Reading a nanobody interface on Vibrio Rap1a

A single arginine stands out among the residues of this site, on a helix beside a methionine and two threonines, with stretches of loop nearby. The target is a Rap1a immunity protein domain-containing protein from Vibrio, possibly just one domain of it, and the binder is a nanobody.

Target sequence: MMKKWIVLGLATLCSYSALASNQTTGGQLAIWCQAGPLSKPHNARLEGGCNGYLMGFIESHGFSQAQGNAALFCIPDSVSQTERVQTYIDFIKKNPEFKETSRIHAVTTALMRAYPCPVQKQMR

Starting nanobody: QVQLVESGGGLVQPGGRLRLSCAASGFTGNIRLMQWYRQSPGTERELVAAIITVVGLPDYGDSVKGRFTISRDNAKTTVYLEMNSLKPEDTATYYCSANAGRLVYWGRGTQVTVSS

The predicted pose of the binder on its target:
């Protein structure tokens, strides 16, 4: 019984990505994002989940840049949170294969496509 | 000094295949996003494929889905574009890009010509 503890520890590290695949999907997040005030019925809890996830993701991405990591996307200051939510909804509608991915993969891809970073001018 | 060097372009017949490589060097921060774009004369640059290099998450333009595959090496400094079932409309200069800070850097490009 005690002789297998080391093996279990290594297996835990190897299964890390499998836990991520069992989390909220891009399609589920899109349902939350569509639960805003104009939906019937309006679901403030789901709408809060959508906004909270997107705001937290974007802030964490900004914090990662302060740690020296390159930006994956560059959201202009003029783009409101309501616009970011609609961008995500539209992305899932146009790209239904992302309904089955994790929400982090779907959001990341949606933001990368919608908000590319500016080009460094050394290349013309 | 940031540098992106594309290679593997050439002339190929329709239905053929090519493998492009993009080697990145001189980046001081972590590279997280590398992309392939293409451009034909008189057109705008078109996204072909992207990869988030730490996790290997790929993305593809609609015109190449199912035919092209983006990947990276274990050192995460080189990305590849495997191009299968090539068509004349795939003829373009293919550019590699990488993000550093909040800017996108481009390579010089490599020519791909698909012609009978």
């Amino acid at each position: 019984m005690m002789k297998k503890w080391i093996v279990l520890g290594l297996a835990t590290l190897c299964s890390y990505s499998a836990l991520a695949s069992n989390q909220t999907t891009g399609g589920q997040l899109a349902i939350w994002c569509q639960a805003g005030p104009l939906s019937k019925p309006h679901n403030a809890r789901l709408e809060g989940g959508c906004n909270g996830y997107l705001m937290g993701f974007i802030e964490s991405h900004g914090f990662s840049q302060a740690q020296g990591n390159a930006a994956l996307f560059c959201i202009p200051d003029s783009v409101s949170q309501t616009e970011r939510v609609q961008t995500y909804i539209d992305f899932i509608k146009k790209n239904p294969e992302f309904k089955e991915t994790s929400r982090i993969h779907a959001v990341t891809t949606a933001l990368m496509r919608a908000y590319p970073c500016p080009v460094q001018k050394q290349m013309r | 000094q940031v540098q992106l060097v594309e290679s593997g372009g050439g002339l190929v017949q329709p239905g053929g295949r090519l493998r492009l490589s993009c080697a990145a060097s001189g980046f001081t921060g972590n590279i997280r996003l590398m992309q392939w774009y293409r451009q034909s004369p008189g057109t705008e640059r078109e996204l072909v494929a992207a990869i988030i290099t730490v996790v290997g998450l790929p993305d593809y333009g609609d015109s190449v889905k199912g035919r092209f595959t983006i990947s990276r090496d274990n050192a995460k400094t080189t990305v590849y574009l495997e191009m299968n079932s090539l068509k004349p409309e795939d003829t373009a200069t293919y550019y590699c890009s990488a993000n550093a800070g909040r800017l996108v850097y481009w390579g010089r490009g490599t020519q791909v010509t698909v012609s009978s």

All structures are predicted, and each substitution's effect is inferred from the computed interface, not measured. Numbering runs sequentially along each chain, without an antibody scheme. Residues are the binder's unless marked as the target's.

At the start, CDR1 meets the target loop around N69 and L72, while CDR2 faces the helix carrying target M112 and that arginine, R113. CDR3 touches target Q65, A71 and C74, then runs alongside target C117 to Q120. Each variant is built on the running best and compared with it.

1. The variant with I31V, V55I, P58L and V104K ranks higher and becomes the running best. In CDR2, the longer I55 gains packing on target T108 and a backbone hydrogen bond to target H105. In CDR3, K104 keeps the backbone bonds to target P118 and Q120, while its packing moves from target C117 and P118 to V119. Positions 31 and 58 make no steady contact, but N30 gains a backbone bond to target G68. No single substitution can take the credit.

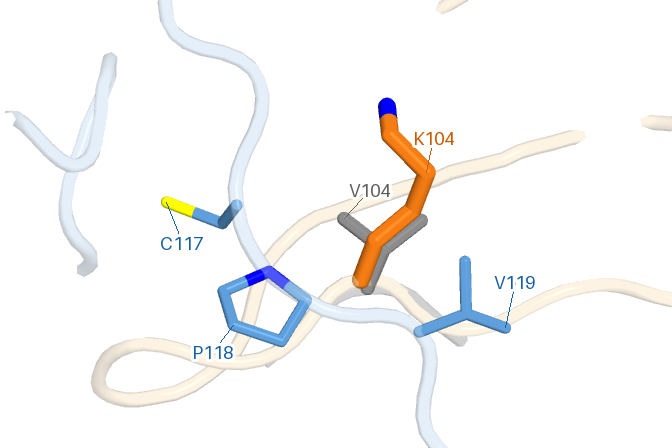
V104K beside target C117, P118 and V119, with the old side chain gray, the new one orange and target residues blue. The close-ups each come from a single predicted structure, whose polar contacts are dashed; only those that persist from model to model count as bonds in the text.

2. I55T with D59H, both in CDR2, ranks far lower. The model cannot place this variant reliably. Threonine offers less hydrophobic surface to target T108, and histidine lacks the negative charge that D59 pairs with target R113. The lost salt bridge is a plausible cause.

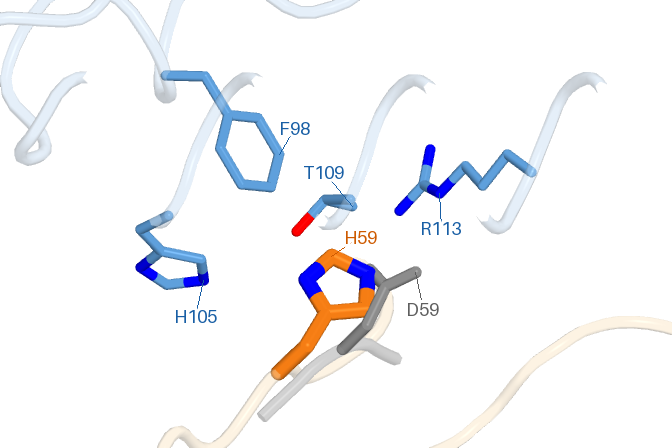
D59H near target H105, T109 and R113.

3. Together, G29K, R32P, A100N and L103T rank far lower, with no dependable pose. G29 and A100 only graze the target, whereas R32 bonds to target S64 and A70, and L103 lies against target P118 and Q120. Proline may distort CDR1, and threonine may cover the target's proline less well than leucine.

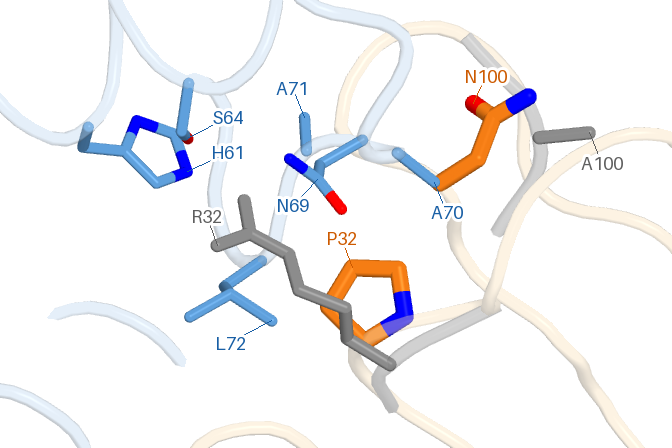
R32P and A100N laid onto the earlier design's pose, near target S64, N69, A70 and L72.

4. I55Y and R102F give a much lower rank. Y55 reaches target F57, L72, I104 and T108, but loses the bond to target H105. F102 lies against target Q65 and C74 yet cannot hydrogen-bond to Q65 as arginine does. N30 also loses its contacts with target G68 and N69. Extra hydrophobic packing apparently does not make up for these losses.

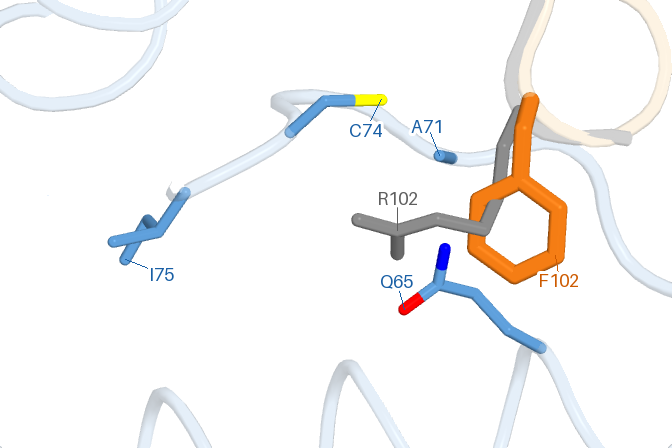
R102F beside target Q65 and C74.

5. With L33Y and L57M, the design ranks lower. Y33 in CDR1 meets the same target L72 and M112 as leucine, while M57 in CDR2 shifts from target T108 to H105. N30 again lets go of target G68 and N69, suggesting that the larger side chains nudge CDR1 out of place.

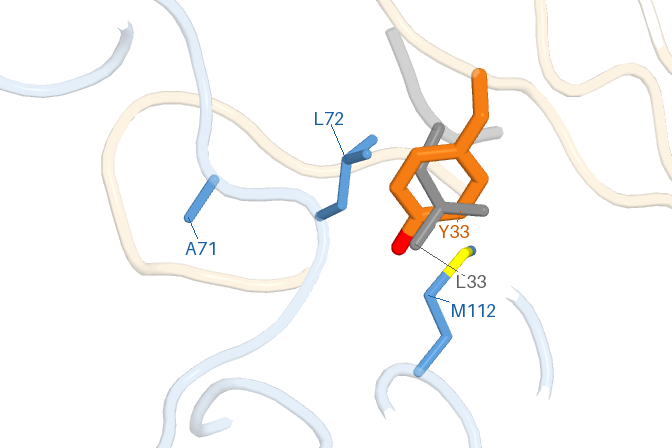
L33Y near target A71, L72 and M112.

6. A50W plus G101F ranks far lower. W50 in CDR2 turns a faint touch on target M112 into packing on target T109 and M112, and F101 in CDR3 keeps the backbone bond to target A71. The contacts do not explain the drop.

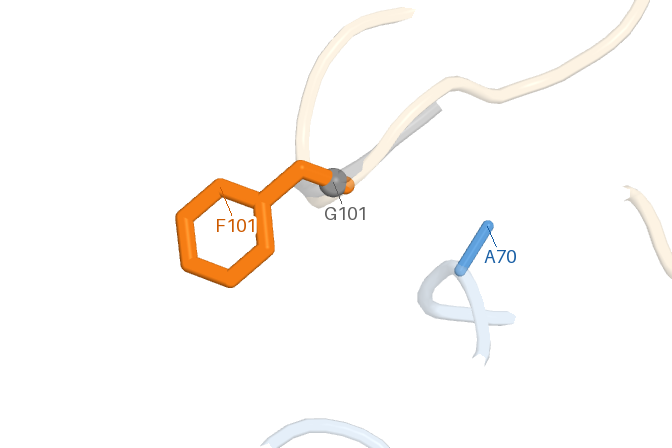
G101F next to target A70.

7. The pair L57F and N99D ranks far lower and yields no trustworthy pose. L57 rests on target T108, where a ring may fit poorly. N99 in CDR3 hydrogen-bonds to the backbone of target A71; aspartate has a similar shape, but it cannot donate a hydrogen bond and adds a charge.

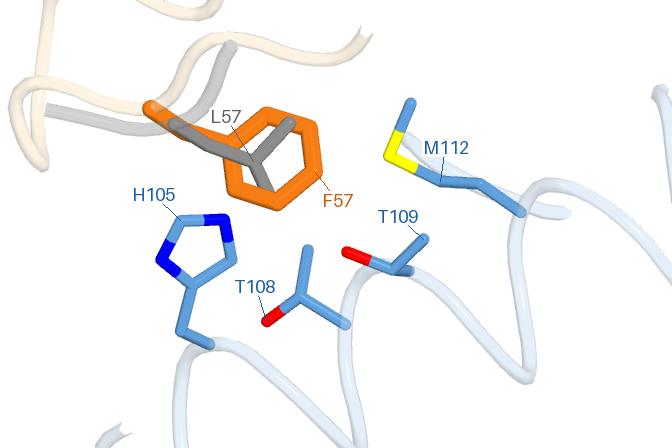
L57F facing target H105, T108, T109 and M112.

8. Combining L57T, G101I, R102M and K104N sends the rank far lower, and the placement becomes uncertain. Methionine cannot reproduce the R102 bond to target Q65, and threonine offers target T108 less to pack against. Positions 101 and 104 bond through their backbones, which β-branched I101 might strain.

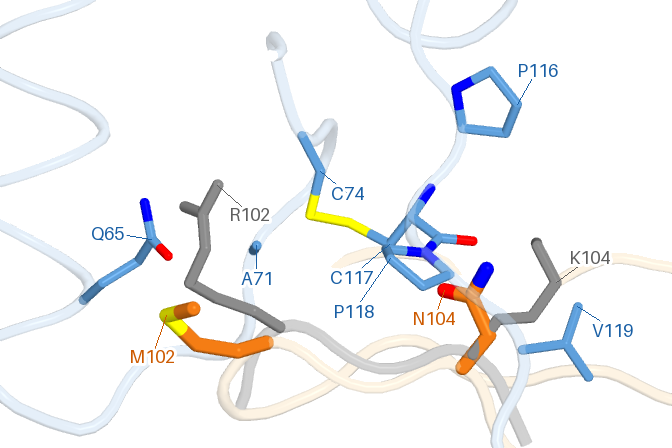
R102M and K104N laid onto the earlier design's pose, near target Q65, C74, P118 and V119.

9. I52V with G101K ranks higher, and both carry forward into the running best. The smaller V52 in CDR2 still packs against target L72 and M112, and K101 retains the backbone bond to target A71. These unchanged contacts leave the gain unexplained, but position 101 evidently need not be glycine.

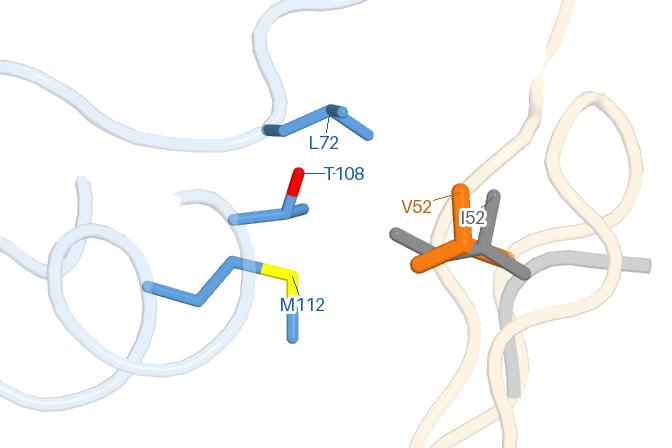
I52V beside target L72, T108 and M112.

10. N30Q and N99V together rank far lower. N30 bonds to target G68, N69 and A70, whereas the longer Q30 merely brushes A70. V99 touches target A71 and C117, but its side chain cannot hydrogen-bond to A71. R32 loses its bond to target S64 as well. The polar network along this target loop seems sensitive to side-chain length and chemistry.

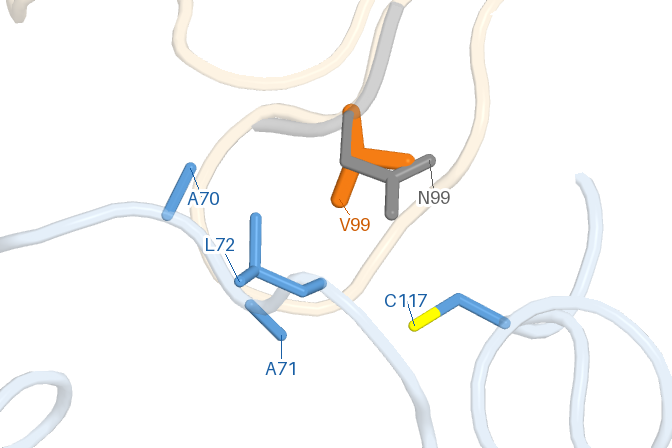
N99V near target A71, L72 and C117.

11. A lower rank follows from I55V and D59N. V55 loses steady contact with target H105 and T108. N59 hydrogen-bonds to target T109 and R113 in place of the salt bridge. A neutral amide may be a weaker partner for arginine, though the shorter residue 55 could also contribute.

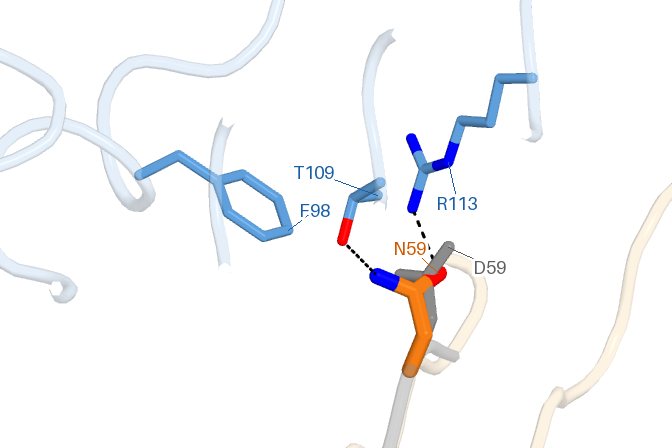
D59N beside target T109 and R113.

12. The variant carrying G29A, L33I, K104H and Y105H ranks far lower. A29 gains packing on target A70, and I33 still meets target L72 and M112. H104 keeps its backbone bonds while moving from target V119 to C117, and binder H105 lies on target Q120 as tyrosine does. Nothing here clearly accounts for so large a fall.

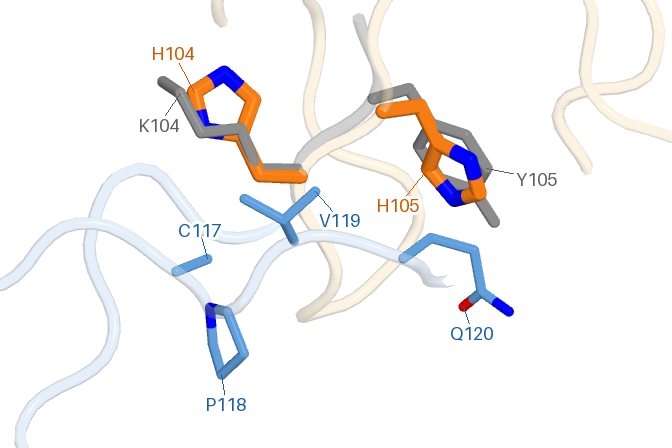
K104H and Y105H along target C117, P118, V119 and Q120.

13. G29Y with R32T, both in CDR1, ranks about level, so the running best stays. Y29 adds packing on target G68 and A70. T32 keeps contact with target N69 and the bond to the A70 backbone, but gives up target S64 and L72, and I55 loses its bond to target H105. The gains and losses may cancel, or each may matter little.

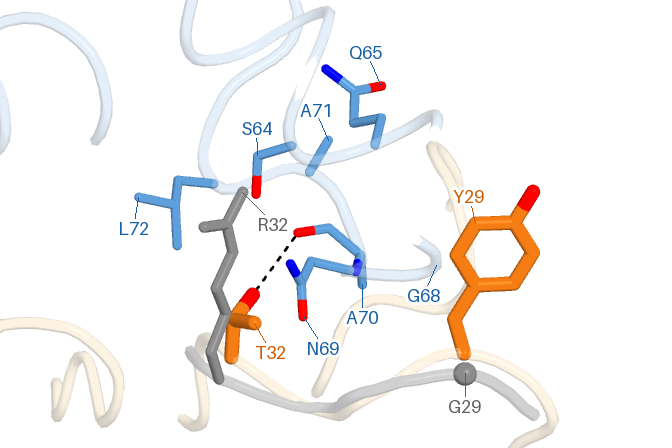
R32T and G29Y near target S64, G68, N69, A70 and L72.

14. G29P, I55V, L57N and R102Y leave the design ranked far lower. P29 rests on target G68, V55 loses its packing on the helix, and N57 adds hydrogen bonds to target H105 and T109. Y102 touches target Q65 but loses the bond to it and the contact with target C74. N30 releases target G68 and N69, perhaps because the adjacent proline reshapes CDR1.

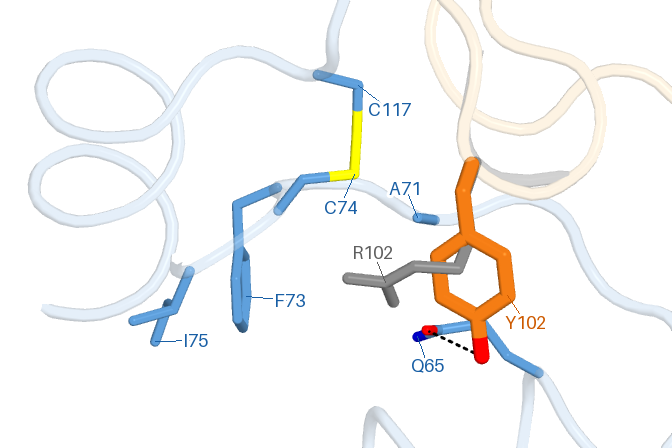
R102Y near target Q65, A71 and C74.

15. With V31I, L58P, L103R and K104L, the rank is far lower and no reliable pose emerges. The first two restore starting residues at positions without steady contact. The others put a charge where L103 meets target P118 and remove one beside target V119. Those CDR3 changes are plausible causes, though neither is isolated.

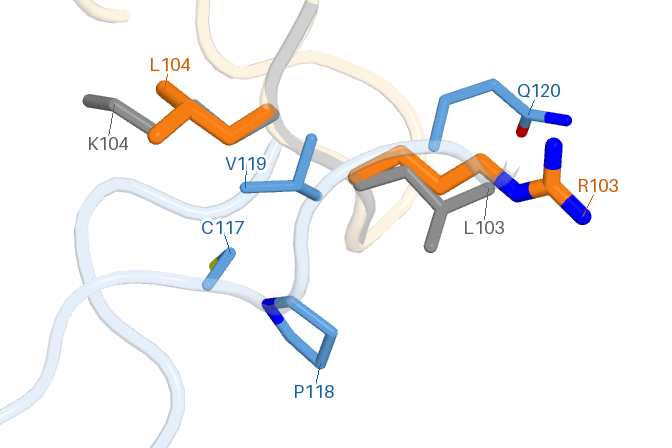
K104L and L103R laid onto the earlier design's pose, along target C117 to Q120.

16. L57F and N99D, now on the newer running best, again rank far lower without a settled pose. Here L57 packs on target H105 and T108, and N99 touches target C117 as well as bonding to A71. The repeat counts against the pair but cannot separate its members.

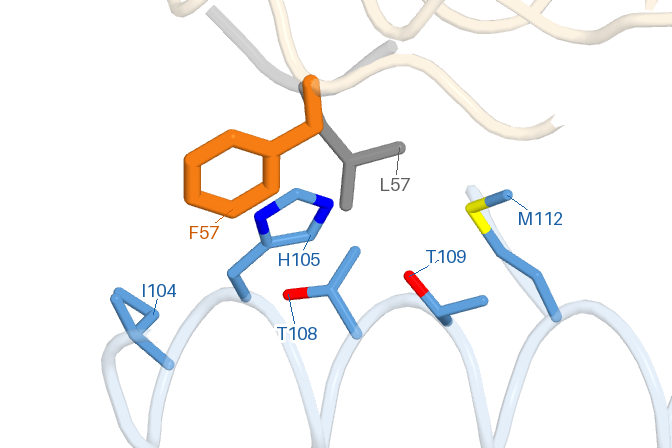
L57F near target H105, T108 and T109.

17. The set L57V, N99S, R102V and L103P ranks far lower, with its position on the target unresolved. Shorter side chains may fail to reach target H105 and T108 from position 57, target A71 from 99, and target Q65 from 102. Proline may also bend CDR3 beside target P118.

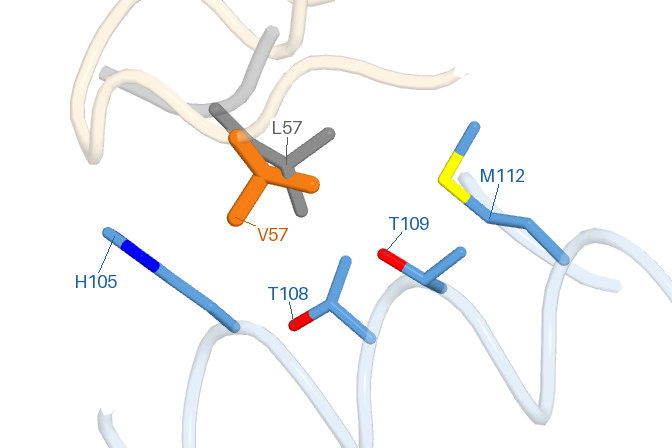
L57V facing target H105, T108 and T109.

18. R32N and I55N leave the rank essentially unchanged, and neither is kept. N32 holds on to target L72 and the A70 backbone but loses target S64 and N69. N55 has no steady contact with the helix. This tolerance suggests that neither R32 nor I55 is essential, and points toward position 59 as the cause in variants 2 and 11.

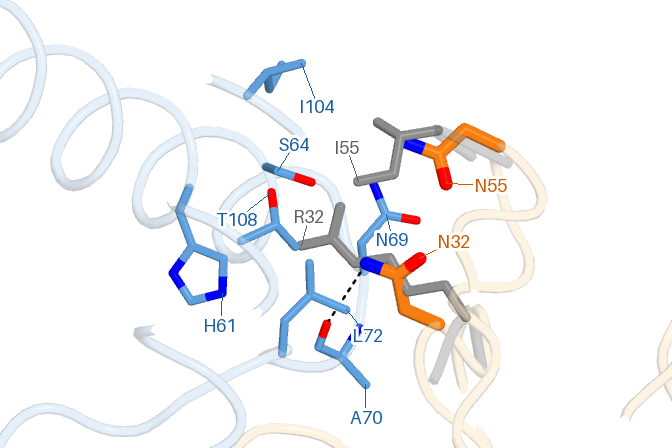
R32N and I55N near target S64, A70, L72 and T108.

19. V54D with Y105H ranks higher and becomes the running best. Position 54 in CDR2 makes no steady contact before or after, and histidine takes over tyrosine's packing on target Q120. R32 even loses its bonds to target S64 and A70. The contacts offer no reason for the improvement.

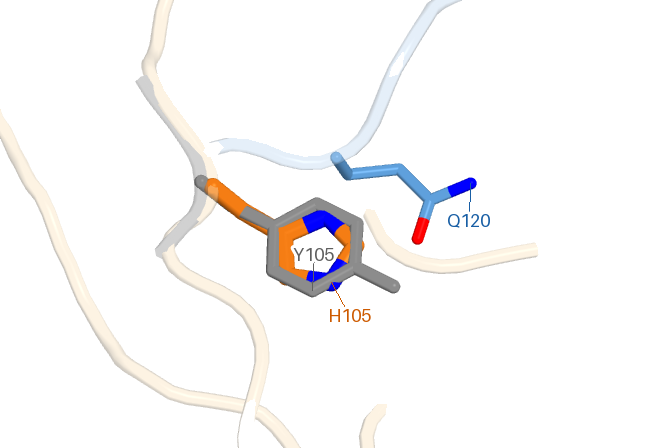
Y105H beside target Q120.

Variant 19 is the best overall, ranking far higher than the start with a confidently predicted interface. It carries I31V, I52V, V54D, V55I, P58L, G101K, V104K and Y105H.

Final nanobody: QVQLVESGGGLVQPGGRLRLSCAASGFTGNVRLMQWYRQSPGTERELVAAIVTDIGLLDYGDSVKGRFTISRDNAKTTVYLEMNSLKPEDTATYYCSANAKRLKHWGRGTQVTVSS

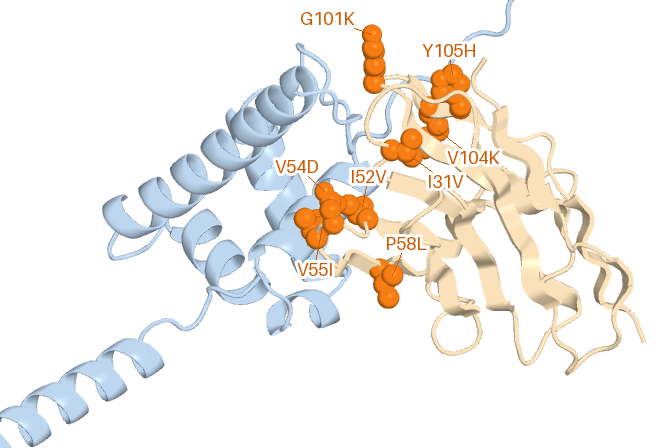
The final complex, with the target pale blue, the binder pale orange and side chains that differ from the start as orange spheres.

The predictions favor a binder that pairs precise polar contacts with moderately sized hydrophobic ones, although every substitution here comes in company. Along the target stretch from Q65 to A71, they favor asparagines at 30 and 99 and arginine at 102. Target L72 and M112 suit L33 and V52, target H105 and T108 suit L57, and target R113 suits an acidic residue at 59. Target P118 to Q120 takes leucine packing from 103 and backbone bonds from 104, with lysine preferred there and at 101.

Positions 32 and 55 accept some polar replacements, and histidine serves at 105. The predictions disfavor removing the charge at 59, replacing 99 or 102, and combinations that pull N30 off its target loop. Variants with aromatic residues at 33, 50, 55, 57, 101 or 102, or prolines in CDR1 or CDR3, all rank lower, even when they add contacts.